Scientist: What surface of the target does this antibody Fv cover?

Colleague: The target is an acyl carrier protein from Bacteroidota. The Fv lies across two helices and their neighbouring loops, where exposed hydrophobic side chains and serines are bordered by charged residues. The structures and binding effects we discuss are computed, and however reasonable they look, none has been measured.

Scientist: The target sequence is: MEIKEFIEKFAEIFDETDASTLTPETKFREIDEWSSISALGVIALADEEFDVELSGSELRQVNTIQELYNLISSK

The starting Fv is: VH: QVQLVESGGGLVQPGGSLRLSCAASGLTLSDYEMNWVRQAPGKGLEWVSVIQPRGKTFYADSVKGRFTISRHNSKNTLYLEMNSLRPEDTAVYYCARIKDPDLGGLDVWGQGTTVTVSS VL: DIQLTQSPSSLSASVGDRVTITCQASQDVLKLLNWYQQKPGKAPKLLIYDASTLHTGVPSRFSASGSGTDFTFTISSLQPEDIATYYCQHLTDSPSAFITFGGGTKVEIK

Here is the predicted structure of the unmutated complex.
């Protein structure tokens, strides 16, 4: 999966945040909608799209969408 | 030191109303997902409600429509407005914080306030 | 809705014993499983999050593992101050069941 497609799937986690406002450099916790529900959505995305078990502790170690993509892709 | 202190519990008749307060010190409530969790006598823990930093709220089905979670940012106080109280609402009520959304754990708890609903 | 079933509901063990508690989820919860200790008359205390990560300040005799539906919590050497009820908990994106707790396991000495 390419980073552009990842950003589109990442944006689907949110109700009000559109993929067009996001870039690989976006610090995803600075998205206004970011919450524990968003974190759960990221963990579910990793499982459903990549067959990767991402923990909250691992998620804590990354800050940008690019870093998140790299973390998930390397597992 | 981070501390949460609940108050406002008491004895109330079925159908009555009560407002619980949770005063915070050492933390700014509006930065965190704040929760109410209750425990009926001799029973386990039951989640009641959450308010998120943006002000979005969620409720357990058992209390939806009867309870309202809110906060007063300048007082740094969380509230639970309880209406149409039932005997099964009898419990110790705790307020609790999720500090880190990535981890989802309730890392700080108050000592609880007791609500008794009986005729 | 997801249910968490803890086993056993209570146990009694000697100081120094290894204690193991299980938590079974009715559906796959990945690693989204936390553990709490509640001493009599006190509020719960977070011990473990993400199925296996110790919260700050928690003694190393506490550990946990698992993912999916089957989780274990272990006290490697039971101490007198570990008398408590232990709860597992998961977090979901469900607005009506955001946090669910297991039924608890009461641990007693002898």
């Amino acid at each position: 999966m390419e980073i552009k497609e990842f950003i589109e799937k990442f944006a689907e986690i949110f109700d009000e945040t559109d993929a067009s406002t996001l870039t690989p450099e976006t610090k995803f916790r600075e998205i206004d909608e970011w919450s524990s529900i968003s974190a759960l959505g990221v963990i579910a995305l990793a499982d459903e799209e990549f067959d990767v078990e991402l923990s909250g502790s691992e998620l804590r170690q990354v800050n940008t969408i690019q870093e998140l993509y790299n973390l998930i892709s390397s597992k | 030191q981070v501390q949460l202190v609940e108050s406002g519990g008491g004895l109330v008749q079925p159908g009555g109303s009560l407002r619980l307060s949770c005063a915070a010190s050492g933390l700014t409530l509006s930065d965190y997902e704040m929760n109410w969790v209750r425990q009926a006598p001799g029973k386990g823990l039951e989640w009641v409600s959450v308010i998120q930093p943006r002000g979005k709220t969620f409720y357990a089905d058992s209390v939806k429509g009867r309870f309202t979670i809110s906060r007063h940012n300048s007082k740094n106080t969380l509230y639970l407005e309880m209406n149409s109280l039932r005997p099964e609402d009898t419990a110790v009520y705790y307020c609790a914080r999720i500090k880190d959304p990535d981890l989802g754990g309730l890392d700080v708890w108050g000592q609880g306030t007791t609500v008794t609903v009986s005729s | 809705d997801i249910q968490l079933t803890q086993s056993p509901s209570s146990l009694s063990a000697s100081v120094g014993d290894r204690v193991t508690i299980t938590c079974q989820a009715s559906q796959d919860v990945l690693k989204l499983l936390n553990w709490y200790q509640q001493k009599p008359g006190k509020a719960p205390k977070l011990l473990i999050y993400d199925a296996s990560t110790l919260h700050t300040g928690v003694p190393s005799r506490f550990s946990a593992s698992g993912s999916g539906t089957d989780f274990t919590f272990t006290i490697s050497s039971l101490q007198p101050e570990d008398i408590a009820t232990y709860y597992c908990q998961h977090l979901t994106d469900s607005p009506s069941a955001f946090i669910t707790f297991g039924g608890g396991t009461k641990v007693e000495i002898k």

Numbering runs sequentially along each chain, and binder residues carry VH or VL. What happens with VL p.Asp93Trp, in CDR-L3?

Colleague: The aspartate only grazes target Ile37 and Leu40. With tryptophan, predicted affinity is essentially unchanged. The ring reaches target Ile13, Ile37 and Gly41, but the added contact brings no evident gain, so the starting design remains the current lead.

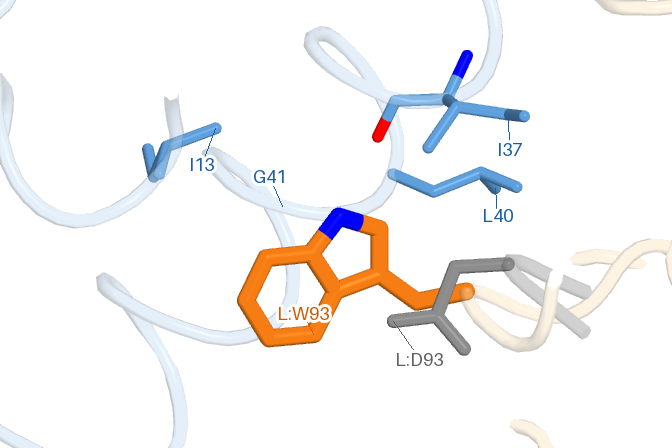
VL p.Asp93Trp near target Ile13, Ile37, Leu40 and Gly41, with the old side chain gray, the new one orange and target residues blue. Only one of the repeated predictions is pictured each time, with dashes for its possible hydrogen bonds; the text goes by what most predictions agree on, which may be fewer bonds.

Scientist: What about VL p.Leu32Ile together with VL p.Asp50Trp?

Colleague: VL Leu32 rests against target Leu40 and Ile43, while VL Asp50 lies along Ser55 and Gly56, hydrogen-bonding to Ser57 and the backbone of Gly56 and Ser57. This candidate is expected to be a weaker binder. Isoleucine keeps only Leu40, and tryptophan touches Ile43, Ser55 and Gly56 without those hydrogen bonds. Either loss could be responsible, and neither substitution is kept.

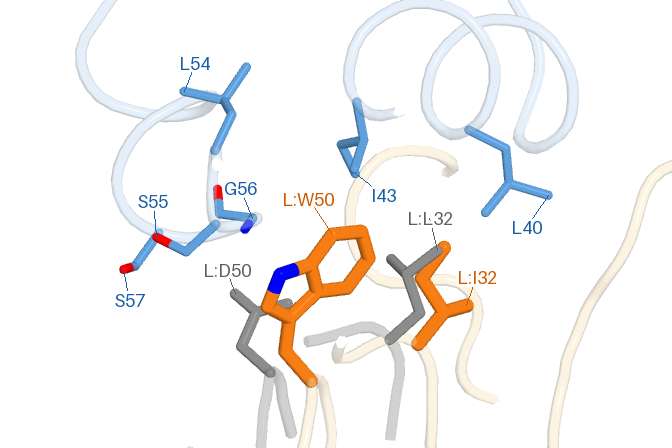
VL p.Asp50Trp and p.Leu32Ile with target Leu40, Ile43 and Ser55 to Ser57.

Scientist: And VH p.Asp102Asn, in CDR-H3?

Colleague: That aspartate forms a salt bridge with target Arg29 and sits against Leu59 and Arg60. Predicted affinity is far lower, and the Fv cannot be placed reliably on the target. Asparagine is nearly the same size but neutral, which suggests that negative charge matters between these arginines. The aspartate stays.

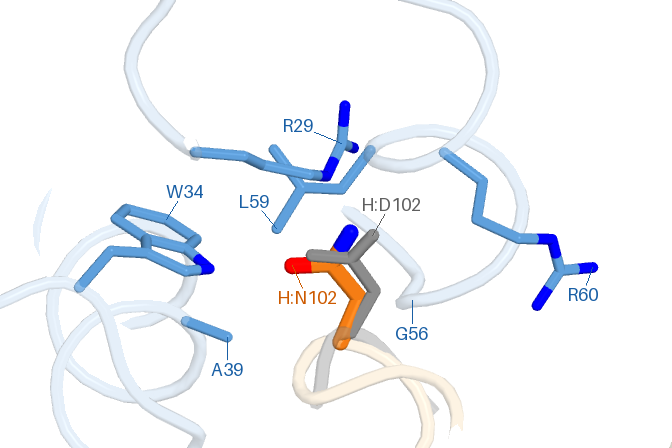
VH p.Asp102Asn with target Arg29, Leu59 and Arg60.

Scientist: How does VL p.Asp50Tyr fare alone?

Colleague: It replaces the CDR-L2 aspartate that bonds to target Gly56 and Ser57. The result is expected to be a much weaker binder, with no dependable binding geometry, so it is dropped. Both aromatic replacements appear in poorer candidates, so this helix end probably suits a small, negative hydrogen-bond acceptor.

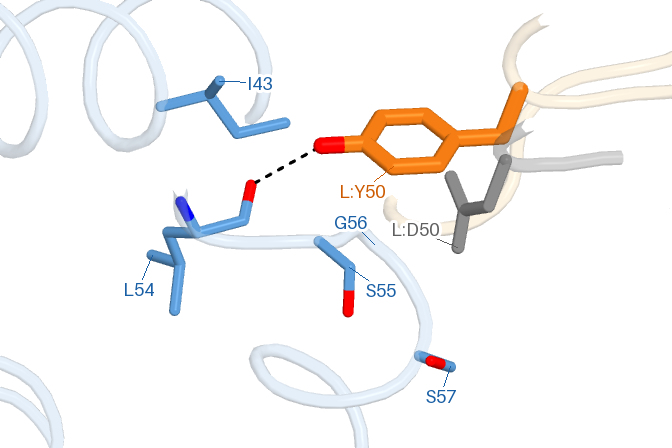
VL p.Asp50Tyr beside target Ser55, Gly56 and Ser57.

Scientist: What does VH p.Glu33Lys do?

Colleague: This CDR-H1 glutamate hydrogen-bonds to both the side chain and backbone of target Ser36. With lysine, predicted affinity is far lower and the binding mode is uncertain. Backbone NH groups at the start of a helix often welcome a carboxylate, and lysine cannot accept their hydrogen bonds. That is the likely problem, and glutamate is retained.

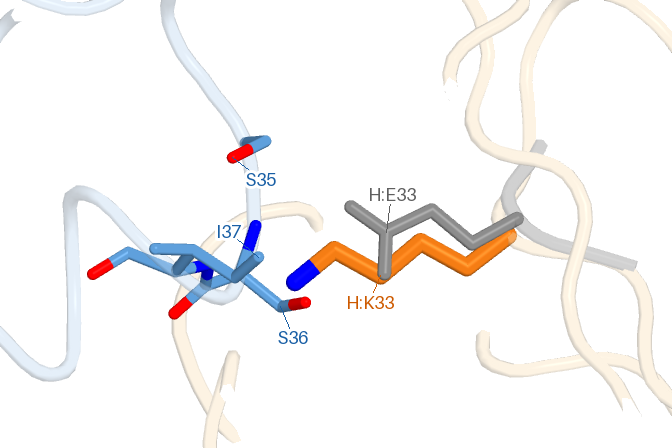
VH p.Glu33Lys, laid onto the earlier design's pose, with target Ser35, Ser36 and Ile37.

Scientist: Suppose we take VL p.Asp93Glu?

Colleague: The original aspartate just brushes target Ile37 and Leu40. Predicted affinity is about the same. The longer glutamate settles against Leu40, apparently to little effect, and the current lead stands.

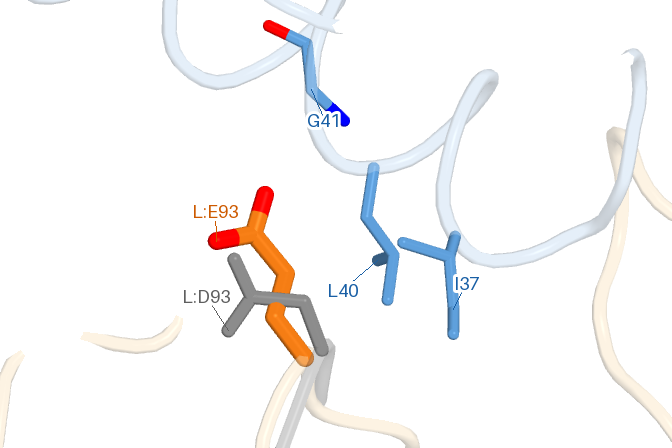
VL p.Asp93Glu with target Ile37, Leu40 and Gly41.

Scientist: And VH p.Phe58Trp paired with VL p.Asp93Thr?

Colleague: VH Phe58, in CDR-H2, leans on target Ile37, and VL Asp93 skims Ile37 and Leu40. The pair is expected to be neither a stronger nor a weaker binder. Tryptophan still meets Ile37, and threonine contacts both residues. This edge of the hydrophobic patch seems accommodating, but neither substitution is adopted.

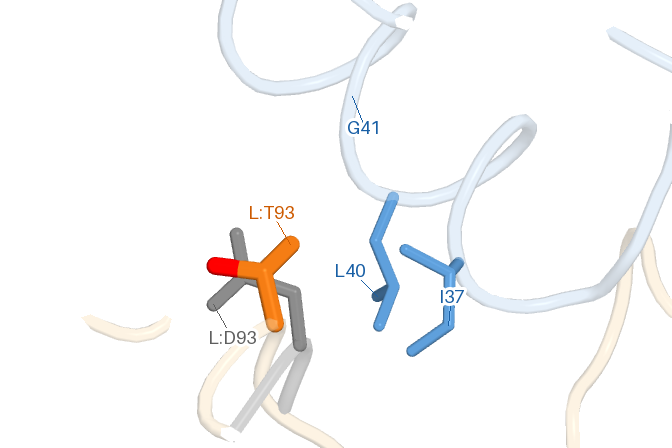
VL p.Asp93Thr with target Ile37, Leu40 and Gly41.

Scientist: What comes of VL p.Leu91Gly?

Colleague: This CDR-L3 leucine lies against target Leu40. Predicted affinity is lower with glycine, which hardly reaches that residue. Removing the side chain may leave a gap or loosen the surrounding loops, so the substitution is set aside.

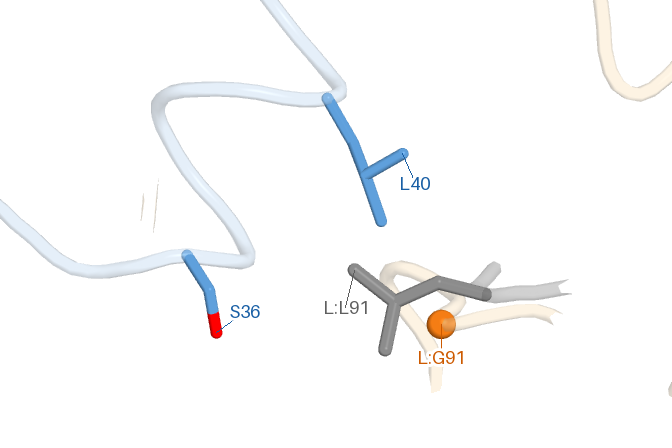
VL p.Leu91Gly with target Ser36 and Leu40.

Scientist: How about VH p.Gln52Arg, VH p.Pro101Ile and VL p.Leu30Asn together?

Colleague: VH Gln52 lightly touches target Ser35, Ser36 and Ile37, VH Pro101 sits on Ser35 and Ser36, and VL Leu30 meets Asp47. The combination is expected to be a far weaker binder and is discarded. No trustworthy complex emerges. Bulkier residues might crowd the serines, but no single substitution can be blamed.

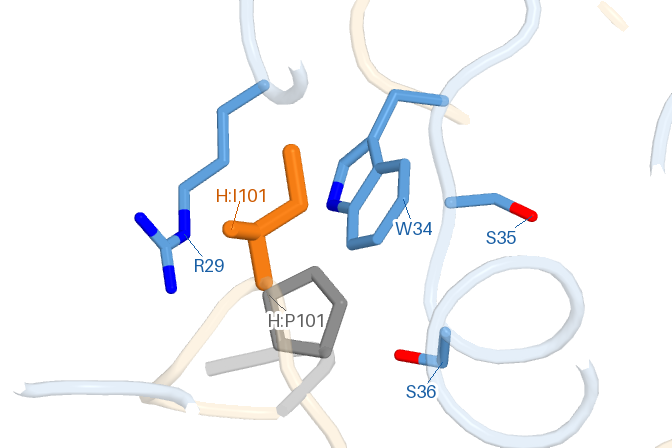
VH p.Pro101Ile with target Trp34, Ser35 and Ser36.

Scientist: And VH p.Pro101Lys with VH p.Leu103His?

Colleague: The proline covers target Ser35 and Ser36, and the leucine contacts Gly56 and Arg60. Here predicted affinity is lower, and the placement is too uncertain to read contacts from. A larger residue at VH 101 may again fit poorly, though histidine could also contribute. The current lead is unchanged.

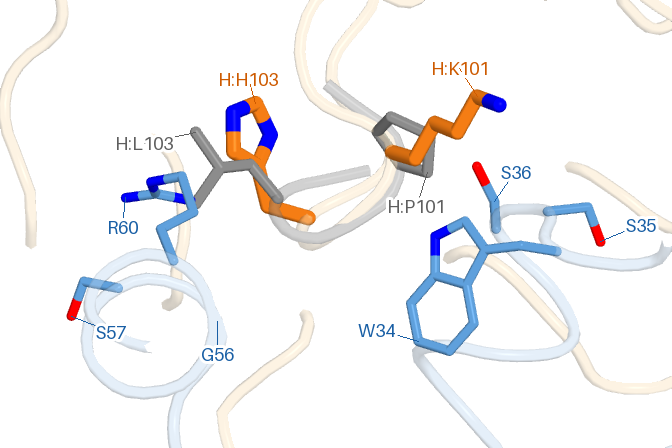
VH p.Pro101Lys and p.Leu103His with target Ser35, Ser36, Gly56 and Arg60.

Scientist: What about VL p.Leu30Arg, in CDR-L1?

Colleague: The leucine puts a hydrocarbon side chain against the charged target Asp47. With arginine, the candidate is expected to be a stronger binder. It forms a salt bridge with Asp47 and also touches Ala44, so matching the acidic rim of this helix probably explains the gain. This becomes the current lead.

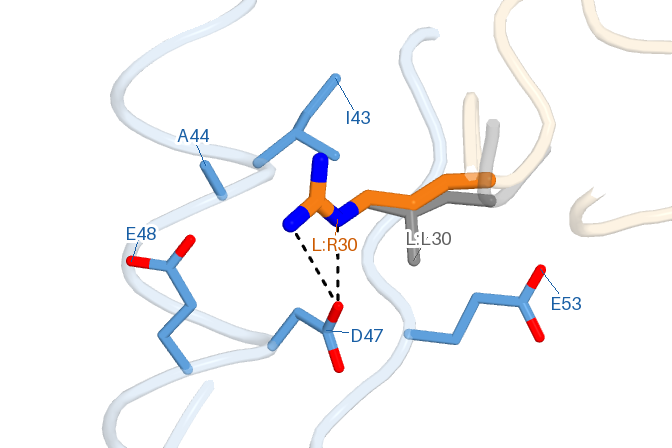
VL p.Leu30Arg with target Ile43, Ala44 and Asp47.

Scientist: On that background, what do VH p.Asp100Ser, VL p.Thr92Ser and VL p.Asp93Gln do?

Colleague: VH Asp100 has a salt bridge with target Arg60, VL Thr92 grazes Leu40, and VL Asp93 now rests on Ile37. Predicted affinity is higher, and all three are carried forward. VH Ser100 makes no lasting target contact, VL Ser92 still skims Leu40, and VL Gln93 lies against Leu40. Shedding negative charge might help against an acidic target, but the contacts offer no clear explanation, and the credit cannot be divided.

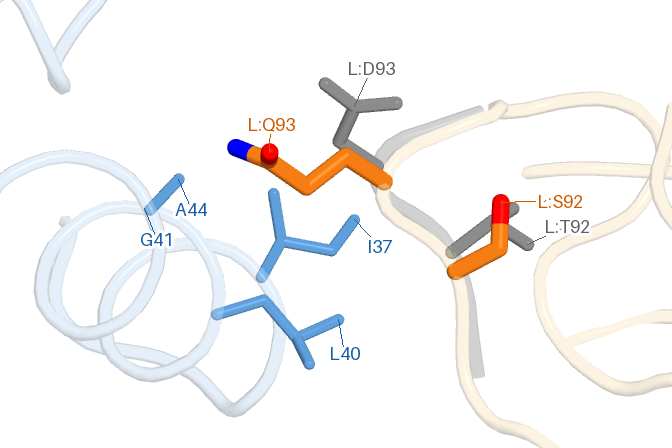
VL p.Asp93Gln and p.Thr92Ser with target Ile37, Leu40, Gly41 and Ala44.

Scientist: What happens with VL p.Leu91Met?

Colleague: The leucine still contacts target Leu40. The methionine candidate is expected to be a stronger binder and takes over as the current lead. Methionine itself only brushes Ser36 and Leu40, but CDR-H3 shifts its contacts, gaining backbone hydrogen bonds from VH Asp102 to Arg60 and from VH Leu103 to Ser36. A flexible side chain may let that loop settle while filling space that glycine leaves empty.

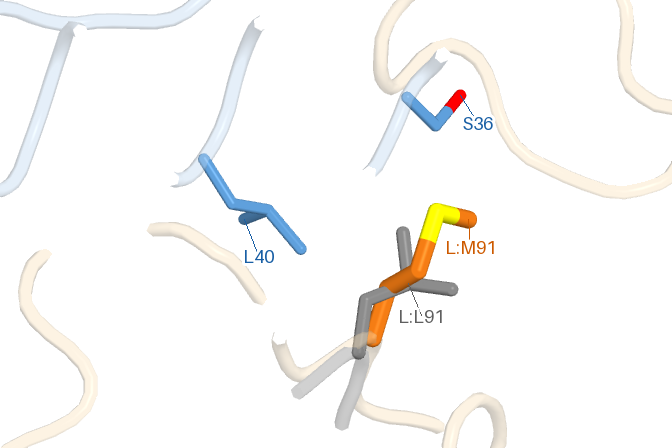
VL p.Leu91Met with target Ser36 and Leu40.

Scientist: And VH p.Leu103Arg?

Colleague: In the current lead, this leucine nestles against target Ser36, Ala39 and Leu40, with its backbone bonded to Ser36. Predicted affinity shows no real change. Arginine instead lies against Arg60, bringing like charges close. Contacts shift elsewhere too and may compensate, but leucine stays.

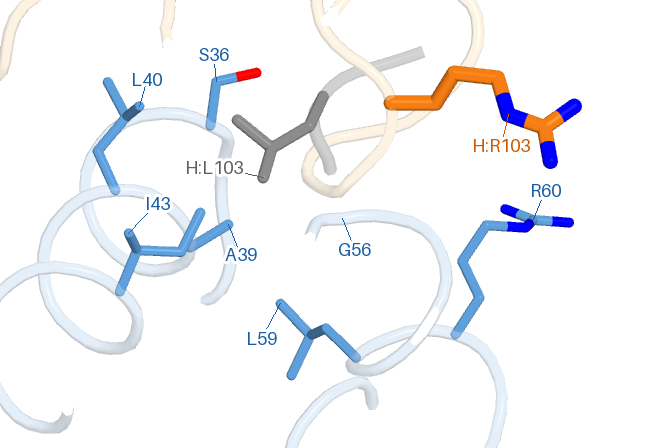
VH p.Leu103Arg with target Ser36, Ala39, Leu40 and Arg60.

Scientist: What about VH p.Gly104Thr?

Colleague: The glycine makes only glancing contact with target Arg60. This candidate is expected to bind about as well as the current lead, and is not taken up. Threonine rests against Arg60, while VH Leu103 loses its backbone bond to Ser36, so the effects may cancel.

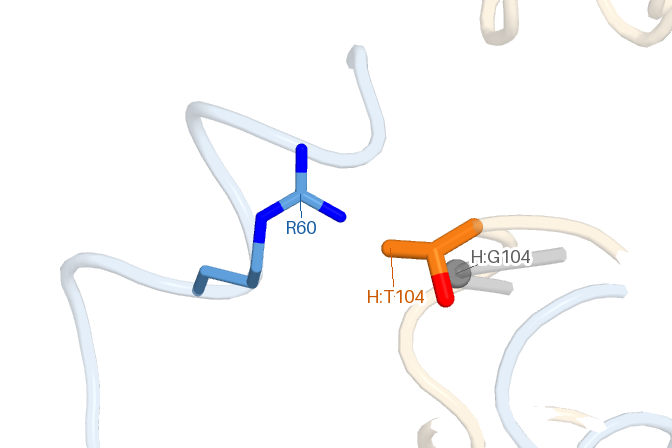
VH p.Gly104Thr beside target Arg60.

Scientist: How does VH p.Pro101Gly fare with VH p.Gly104Lys?

Colleague: By now the proline only skims target Trp34, and the glycine grazes Arg60. Predicted affinity is higher, making this the current lead. VH Gly101 forms a backbone hydrogen bond with Ser36, perhaps because removing the ring frees the main chain. VH Lys104 lies against Arg60 despite their like charges, and VH Asp102 loses its salt bridge with Arg29. The new bond is a plausible benefit, but neither substitution appears alone.

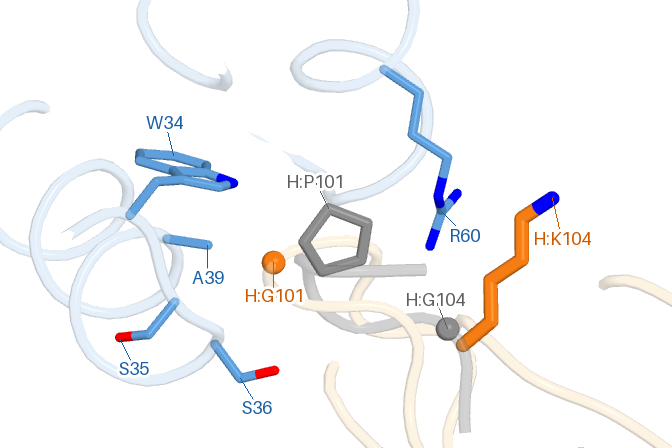
VH p.Pro101Gly and p.Gly104Lys with target Trp34, Ser36 and Arg60.

Scientist: And VH p.Phe58Leu?

Colleague: The phenylalanine ring sits against target Ile37. Leucine leaves predicted affinity about level, although it scarcely reaches Ile37. That contact seems to contribute little, and phenylalanine remains.

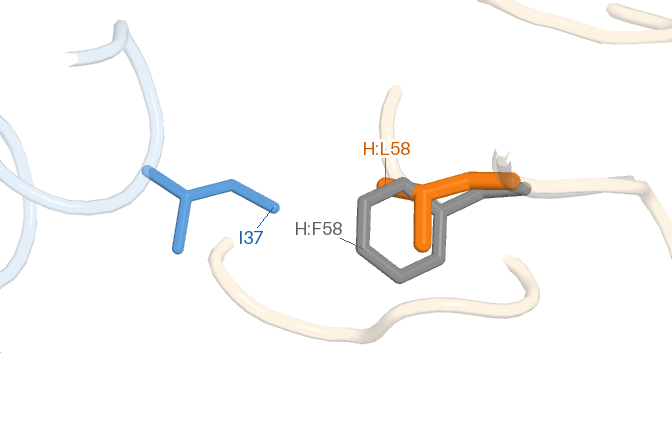
VH p.Phe58Leu beside target Ile37.

Scientist: Which design comes out best overall?

Colleague: The one combining VH p.Asp100Ser, p.Pro101Gly and p.Gly104Lys with VL p.Leu30Arg, p.Leu91Met, p.Thr92Ser and p.Asp93Gln. Its predicted affinity is far higher than that of the starting design, and its interface is modelled with confidence.

Its sequence is: VH: QVQLVESGGGLVQPGGSLRLSCAASGLTLSDYEMNWVRQAPGKGLEWVSVIQPRGKTFYADSVKGRFTISRHNSKNTLYLEMNSLRPEDTAVYYCARIKSGDLKGLDVWGQGTTVTVSS VL: DIQLTQSPSSLSASVGDRVTITCQASQDVRKLLNWYQQKPGKAPKLLIYDASTLHTGVPSRFSASGSGTDFTFTISSLQPEDIATYYCQHMSQSPSAFITFGGGTKVEIK

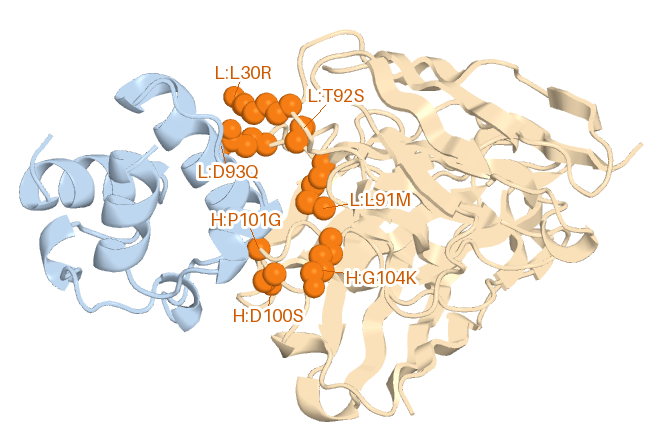
The whole final complex, with the target pale blue, the binder pale orange and side chains that differ from the start as orange spheres.

Scientist: So what does this target want from a binder?

Colleague: The predictions favor nonpolar cover over its hydrophobic patch, with matched polar groups around it. Target Ile37, Leu40 and Ile43 are covered chiefly by VL Leu32, VL Phe98 and VH Leu103. Target Ser36 suits a carboxylate at VH 33 and a backbone partner at VH 101, where the best design has glycine. Target Asp47 suits arginine at VL 30, while VH Arg54 and Lys56 pair with the acidic loops in the model.

Aspartates are favored at VL 50 and VH 102, although their contacts shift. In the best design, the first forms a salt bridge with target Arg60 and the second bonds to it through the backbone. Methionine is preferred at VL 91, while VH 58 and VL 93 tolerate varied side chains, and extra bulk there brings no predicted gain.

The predictions argue against reversing the charge at VH 33, neutralizing VH 102, placing an aromatic ring at VL 50 or removing the side chain at VL 91. Larger residues at VH 101 are also suspect, though that evidence comes only from combined substitutions.